Biochemist: The target is a polyketide cyclase from Actinomycetospora, or possibly one domain of it.

Target sequence: MKESISIAAPVSTVVGVVSDLENPDRWANEAKAAEVQAHDADGRPSSIKVTLGAVGFRTTATYEVAYTDSSVTLTCSGDGGRLIRSSVITYEAAESGEGTELTMTSTMEVTVPVPEWGLERAMTRSARKNLESVRKDAEGAGGS

Starting minibinder: SKELKRELKGYPIIKRIIKIGEKFGFGKMVNMLLDFAADPKLSDEDQISALRSLLRIDEKYFAEFQAAEANN

In silico complex, binder last:
Amino acid sequence: MKESISIAAPVSTVVGVVSDLENPDRWANEAKAAEVQAHDADGRPSSIKVTLGAVGFRTTATYEVAYTDSSVTLTCSGDGGRLIRSSVITYEAAESGEGTELTMTSTMEVTVPVPEWGLERAMTRSARKNLESVRKDAEGAGGS
Amino acid sequence: SKELKRELKGYPIIKRIIKIGEKFGFGKMVNMLLDFAADPKLSDEDQISALRSLLRIDEKYFAEFQAAEANN
């Protein structure tokens, strides 16, 4: 899936929100708990263990995290518990007028035999809700 | 429709699939598939696809579900 939202905040504020993997409950409604497993050379979380409640699953998965100045990418390729075979989530922020366009891309392979269109529909609904929470946090935090 | 979803839930195999989903952490996904199977706004093909997925869940997880119940 791929979903976008317009946010009335600078790119740096928006990237700051989605980079905050120490406190994901502030902007990620469906991530109930996150444990930082490792940090990169810059001191940012590079591996997190997340309990997922979105997309109709309740499972724990480990995500490796990579950052750029405008993006955060989370990858699960081995430790998705019993329900997730693989997952890639990307947040990409781009300047758009006076604010930011934030794009979320997500691909997921699951062990449960669900039709692709049904999984896509669940992922799209979850993504829209998440992007609204990011907007609310970024616009509230910026005050601008 | 609510009526069709209630009728589906009356079948013993569907009741078992619901329990499997609850046991293994995807009960909300099972419920969503039942909603799709009972949704007249979806194409016949998509409704049938949702039903097939429910049956495949049973085929995949039933042996493990029975084993887990026997250990209680």
């Amino acid at each position: 899936m791929k979903e976008s939202i317009s946010i009335a905040a600078p790119v740096s504020t928006v990237v700051g929100v989605v980079s905050d993997l120490e406190n994901p409950d502030r902007w990620a409604n469906e991530a109930k708990a996150a444990e930082v497993q490792a940090h990169d050379a810059d001191g940012r979380p590079s591996s997190i263990k997340v309990t997922l409640g979105a997309v109709g699953f309740r499972t724990t998965a480990t995500y490796e995290v990579a950052y750029t100045d405008s993006s955060v990418t989370l990858t699960c390729s081995g430790d998705g518990g019993r329900l997730i075979r693989s997952s890639v989530i990307t947040y990409e922020a781009a300047e758009s007028g006076e604010g930011t366009e934030l794009t979320m891309t997500s691909t997921m392979e699951v062990t449960v035999p669900v039709p692709e269109w049904g999984l896509e529909r669940a992922m799209t609904r979850s993504a829209r809700k998440n992007l609204e929470s990011v907007r609310k946090d970024a616009e509230g935090a910026g005050g601008s | 429709s609510k009526e069709l979803k209630r009728e589906l839930k009356g079948y013993p195999i569907i009741k078992r699939i619901i329990k499997i989903g609850e046991k293994f952490g995807f009960g909300k996904m099972v419920n969503m598939l039942l909603d799709f199977a009972a949704d007249p706004k979806l194409s016949d093909e998509d409704q049938i696809s949702a039903l097939r997925s429910l049956l495949r869940i049973d085929e995949k997880y039933f042996a493990e579900f029975q084993a887990a119940e026997a250990n209680n």

Structural biologist: Every structure and outcome here is computed, with nothing measured in a lab.

Biochemist: In the binder, Gly10 and Gly27 make no lasting target contact, while Asp46 rests against the target's Trp117. Is predicted binding worse or better with Gly10→Ala + Gly27→Glu + Asp46→Arg?

Structural biologist: Far worse. No reliable bound structure emerges, so no single mutation can be blamed.

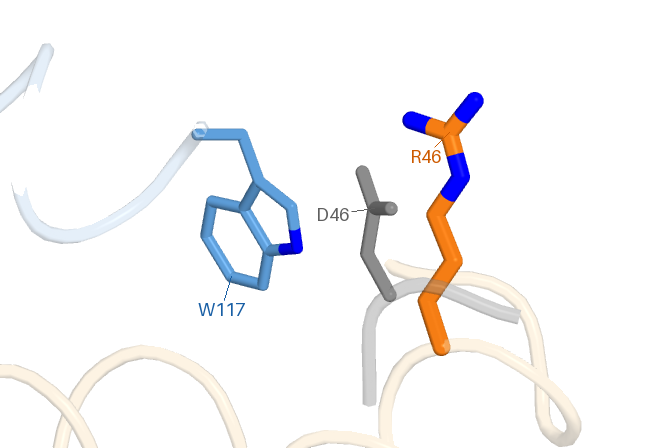
Asp46→Arg near the target's Trp117, with the mutant overlaid on the parent's pose; old side chains are gray, new ones orange and target residues blue. Throughout, dashed lines are the polar contacts of just the one model drawn; only those that persist from model to model count as bonds in the text.

Biochemist: Would you expect Asp46→Arg alone, in helix 4, to loosen the binder's hold?

Structural biologist: No, the predicted hold tightens, and this becomes the parent sequence. Arginine's long side chain may cover the target's Trp117 better, although it also brings positive charge near the target's Arg121.

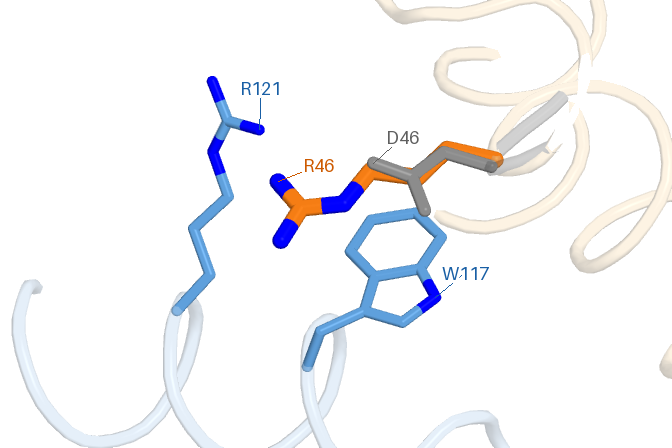
Asp46→Arg with the target's Trp117 and Arg121.

Biochemist: Binder Phe65, in helix 4, has no regular contact with the target. How does Phe65→Ala change affinity?

Structural biologist: It probably lowers it. Alanine makes no contact either, so the interface offers no explanation. The ring may support the binder's fold.

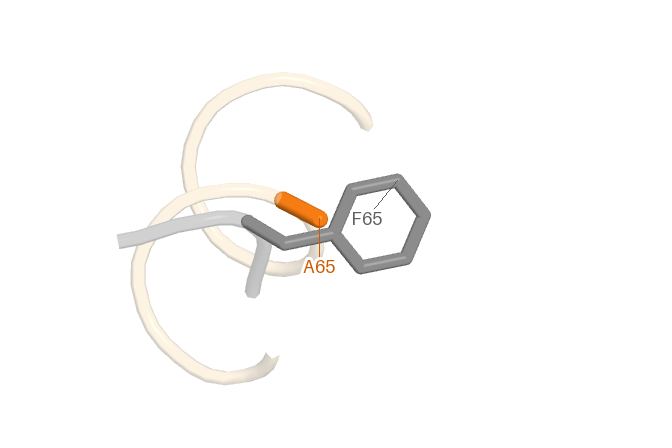
Phe65→Ala, with no target residue close enough to draw.

Biochemist: Binder Tyr61 grazes the target's Arg82, Thr111, Val112 and Pro113. Is Tyr61→His an upgrade?

Structural biologist: No, a large predicted downgrade, with no dependable pose. Such light contacts hardly explain that; perhaps the larger ring braces neighboring side chains.

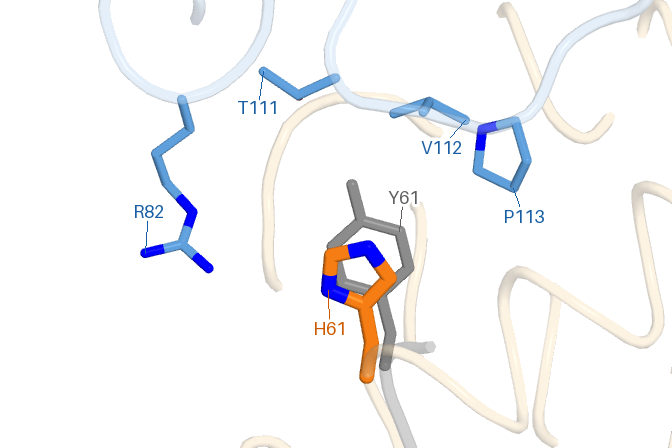
Tyr61→His with the target's Arg82, Thr111, Val112 and Pro113.

Biochemist: Leu33, in binder helix 3, lies against the target's Pro115. Is binding worse or better with Leu33→Ala?

Structural biologist: Much worse in the prediction. Alanine falls short of the proline, and binder Phe26 loses the target's Phe57, though binder Met29 picks up Val112. Leucine likely fills a hydrophobic space that a methyl cannot.

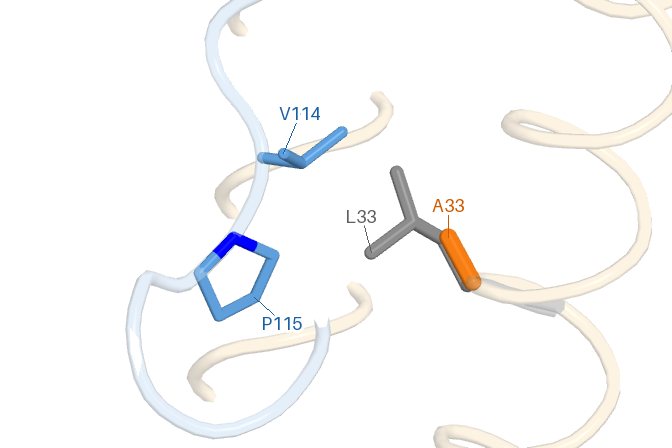
Leu33→Ala with the target's Val114 and Pro115.

Biochemist: Binder Phe26 nestles against the target's Phe57, Leu83 and Val112. Would you expect Phe26→Met to loosen the hold?

Structural biologist: Yes, the modelled hold loosens. Methionine keeps Phe57 and Val112 but misses Leu83, suggesting that a broad ring spans this greasy patch better than a flexible chain.

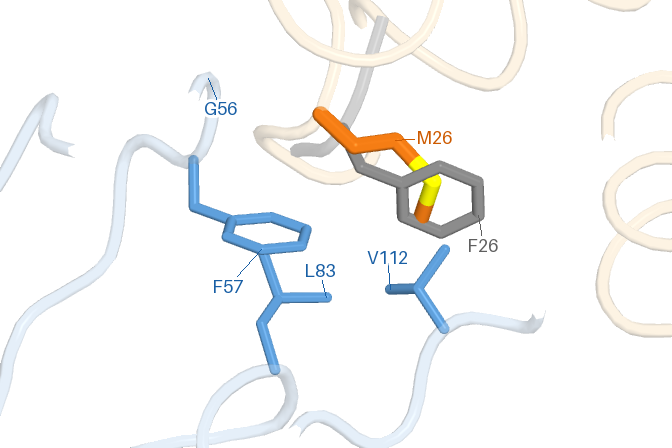
Phe26→Met with the target's Gly56, Phe57, Leu83 and Val112.

Biochemist: Phe36, in binder helix 3, meets Trp117, Gly118 and Arg121 on a target helix. How does Phe36→Trp change affinity?

Structural biologist: It probably raises it, so Trp36 joins Arg46 in the parent sequence. Tryptophan keeps the same partners, and binder Ser49 gains a hydrogen bond to Trp117. The larger ring may better cover the space left open by glycine's lack of a side chain.

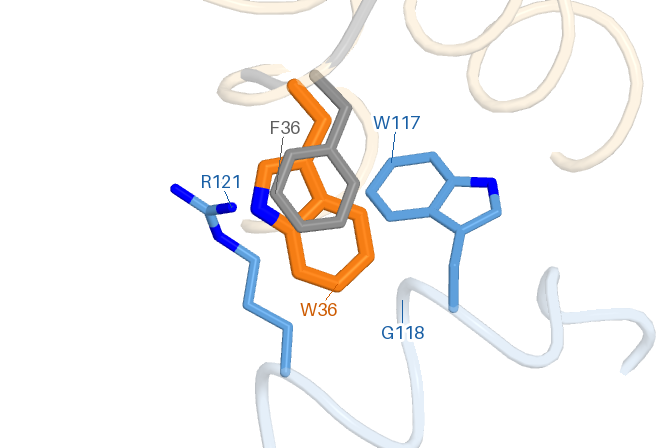
Phe36→Trp with the target's Trp117, Gly118 and Arg121.

Biochemist: Besides the hydrophobic contacts of Phe26 and Leu33, the binder has a salt bridge from Glu64 to the target's Arg82. Is Phe26→Val + Leu33→Met + Glu64→Asp an upgrade?

Structural biologist: No, a steep predicted downgrade. On the target, valine reaches only Leu83, methionine shifts from Pro115 to Val114, and the shorter aspartate loses Arg82. The backbone hydrogen bond from binder Gly25 to target Arg58 also goes. Any of the mutations could contribute.

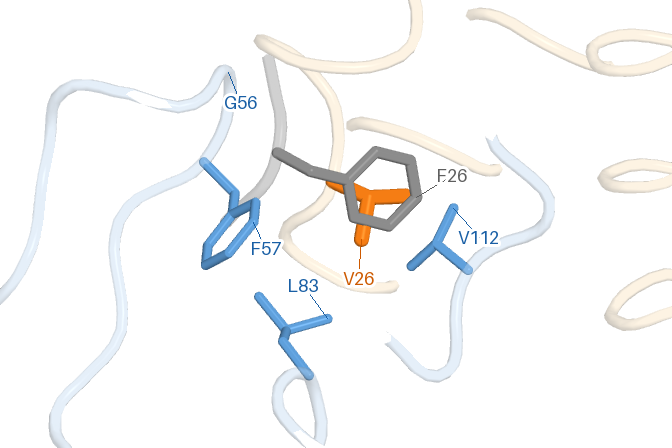
Phe26→Val with the target's Gly56, Phe57, Leu83 and Val112.

Biochemist: Gly10 sits in binder helix 1, off the interface. Is binding worse or better with Gly10→Ala alone?

Structural biologist: Neither; the prediction is about the same, so glycine stays. Alanine generally suits helices, but here it adds no target contact.

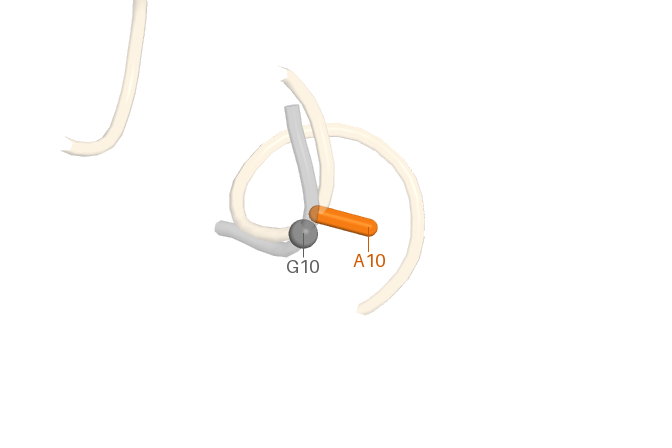
Gly10→Ala, with no target residue within drawing range.

Biochemist: Back to Phe26 on the target's hydrophobic patch: would you expect Phe26→His to loosen the hold?

Structural biologist: Yes, severely, and no convincing complex is predicted. Histidine is smaller and polar, so being aromatic is apparently not enough.

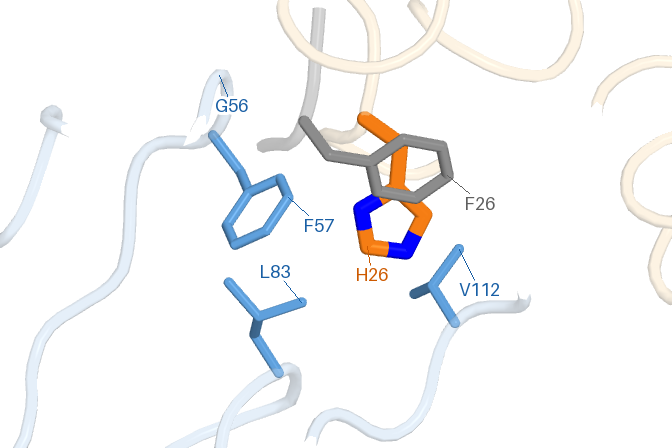
Phe26→His with the target's Gly56, Phe57, Leu83 and Val112.

Biochemist: Binder Ser53 hydrogen-bonds to the backbone of the target's Pro113 and touches Pro115. With Arg46 on target Trp117 and Glu64 paired with target Arg82, how does Arg46→Ile + Ser53→Ala + Glu64→Ser change affinity?

Structural biologist: It probably lowers it sharply, and the pose is uncertain. The serine hydroxyl and both charges disappear together, so their roles can't be separated.

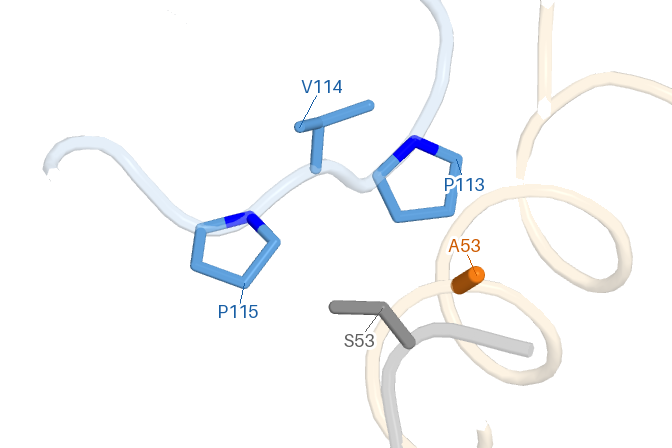
Ser53→Ala, overlaid on the parent's pose, with the target's Pro113, Val114 and Pro115.

Biochemist: Binder Lys28 leans on the target's Gly56, Phe26 on the hydrophobic patch and Ser53 on the proline loop. Is Phe26→Tyr + Lys28→Gln + Ser53→Tyr an upgrade?

Structural biologist: No, a large computed downgrade. Tyr26 loses the target's Phe57, and Gln28 only brushes its Gly53 and Phe57. Tyr53 lies along the target's Pro113, Val114 and Pro115 without serine's hydrogen bond. Either tyrosine may fit poorly, but neither is isolated.

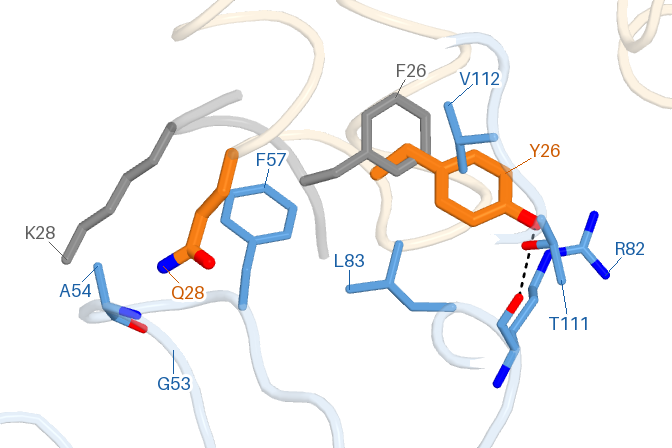
Phe26→Tyr and Lys28→Gln with target residues including Gly53, Phe57, Leu83 and Val112.

Biochemist: Lys9, in binder helix 1, doesn't engage the target. Is binding worse or better with Lys9→Glu?

Structural biologist: Neither; it is predicted to be essentially unchanged. Glutamate also stays clear, and a new contact between binder Ser49 and target Trp117 brings no evident benefit.

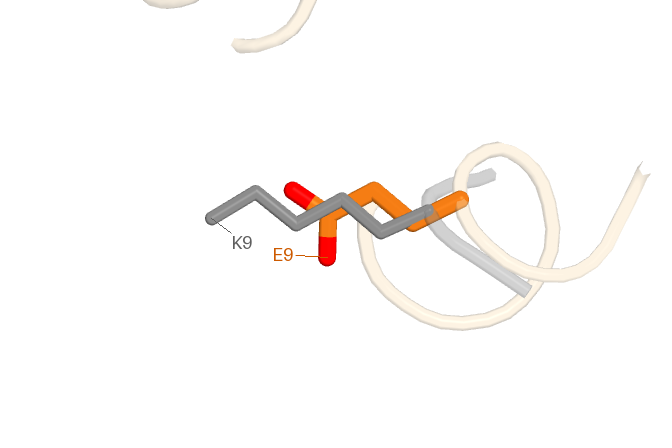
Lys9→Glu, with no target residue near enough to show.

Biochemist: Would you expect Glu7→Lys, also off the interface in helix 1, to loosen the hold?

Structural biologist: No, the modelled hold is much the same. Lysine finds no partner on the target, which likely makes the charge unimportant.

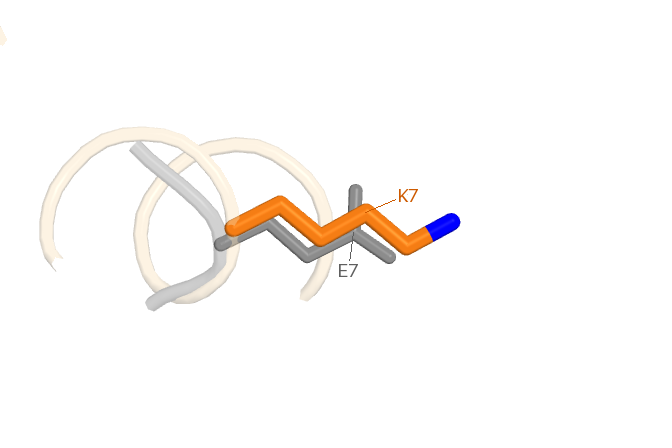
Glu7→Lys, with no target residue close enough to draw.

Biochemist: Asp44, early in binder helix 4, has no steady target partner. How does Asp44→Pro change affinity?

Structural biologist: It probably leaves it about unchanged, so the parent sequence stands. Proline makes no target contact and is often tolerated near a helix's start.

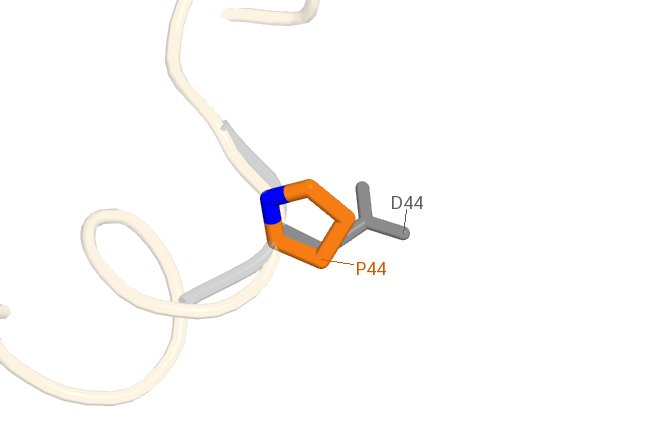
Asp44→Pro, with no target residue within drawing range.

Biochemist: Further along that helix, Lys60 hydrogen-bonds to the backbone of the target's Thr111. Is Lys60→Pro an upgrade?

Structural biologist: No, a major predicted downgrade. That bond vanishes, as does the one from binder Ser53 to target Pro113. Proline cannot donate a hydrogen bond and may also distort the helix here.

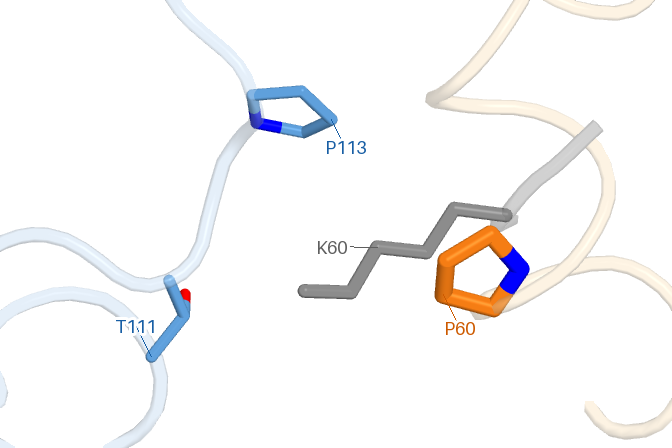
Lys60→Pro with the target's Thr111 and Pro113.

Biochemist: Is binding worse or better with Ser53→Ile alone, replacing the serine bonded to the target's Pro113?

Structural biologist: Far worse by prediction, with no trustworthy pose. Isoleucine adds bulk and lacks the hydroxyl. Every replacement so far fits a need for a small hydrogen-bond donor, though only this one stands alone.

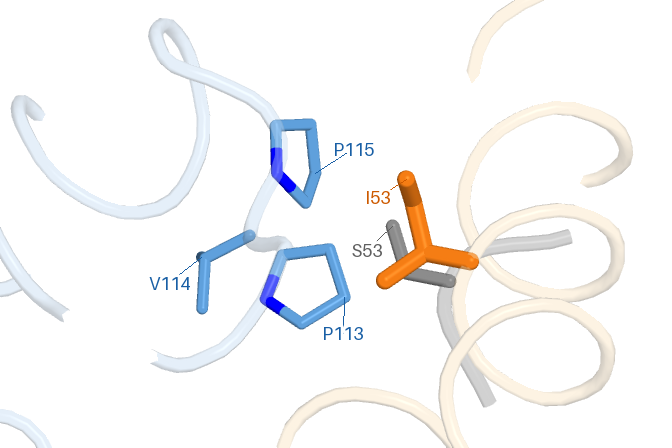
Ser53→Ile with the target's Pro113, Val114 and Pro115.

Biochemist: Binder Gly27 now skims the target's Gly56, Lys28 rests on it, and Phe62 makes no lasting contact. Would you expect Gly27→Glu + Lys28→Asn + Phe62→Tyr to loosen the hold?

Structural biologist: No, the predicted hold tightens, and all three enter the parent sequence. Glu27 forms a salt bridge with the target's Arg58, and binder Glu22 gains a backbone hydrogen bond to that arginine. Asn28 keeps Gly56, while Tyr62 stays off the target. Adding negative charge and removing positive charge near Arg58 plausibly helps, but credit can't be divided. Glu27 also appeared in the first mutant, so context may matter.

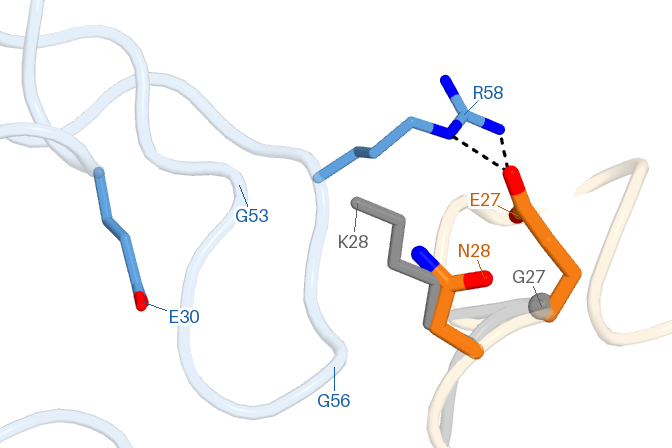
Gly27→Glu and Lys28→Asn with the target's Glu30, Gly53, Gly56 and Arg58.

Biochemist: Binder Leu33 still sits on the target's Pro115. How does Leu33→Asn change affinity?

Structural biologist: It probably lowers it greatly. Asparagine only grazes the proline loop, while binder Phe26 loses target Phe57 and binder Trp36 slips from target Arg121 toward the loop. As with alanine, losing leucine's hydrophobic bulk seems to unsettle the surrounding packing.

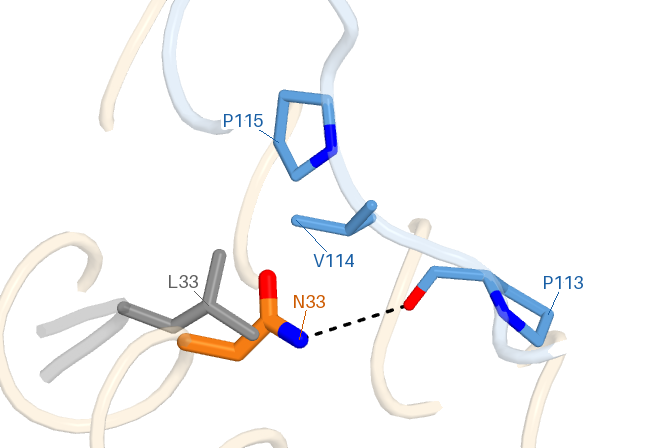
Leu33→Asn with the target's Pro113, Val114 and Pro115.

Biochemist: Which design is best overall?

Structural biologist: The one carrying Gly27→Glu + Lys28→Asn + Phe36→Trp + Asp46→Arg + Phe62→Tyr. It is predicted to bind far better than the start, with a confidently modelled interface.

Final sequence: SKELKRELKGYPIIKRIIKIGEKFGFENMVNMLLDWAADPKLSDERQISALRSLLRIDEKYYAEFQAAEANN

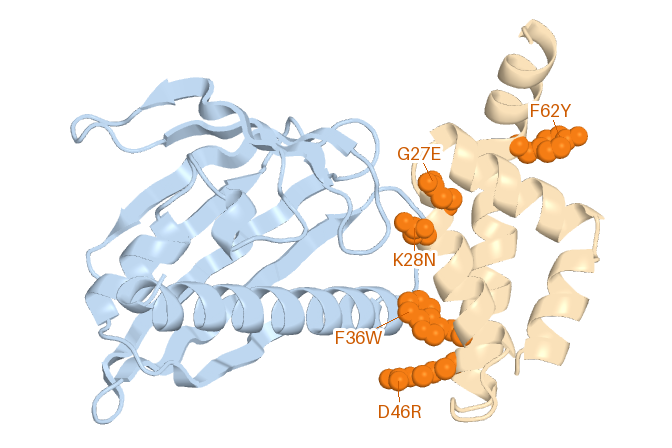
The final complex, with the target pale blue, the binder pale orange and side chains that differ from the start as orange spheres.

Biochemist: What does this target want from a binder?

Structural biologist: The predictions favor well-fitted hydrophobic side chains: Phe26 against the target's Phe57, Leu83 and Val112, Leu33 against its Pro115, and Trp36 against its Trp117, Gly118 and Arg121. Beside that tryptophan of the target, Arg46 is preferred to aspartate. Along the target's proline loop, they favor small Ser53 and long Lys60 as hydrogen-bond donors to the backbone. Binder Glu27 and Glu64 complement the target's Arg58 and Arg82, though neither is tested alone.

They disfavor smaller or more polar residues at binder positions 26 and 33, bulk at 53, proline at 60, and shrinking Tyr61 or Phe65 despite how little those touch the target. The changes at binder positions 7, 9, 10 and 44 make little predicted difference.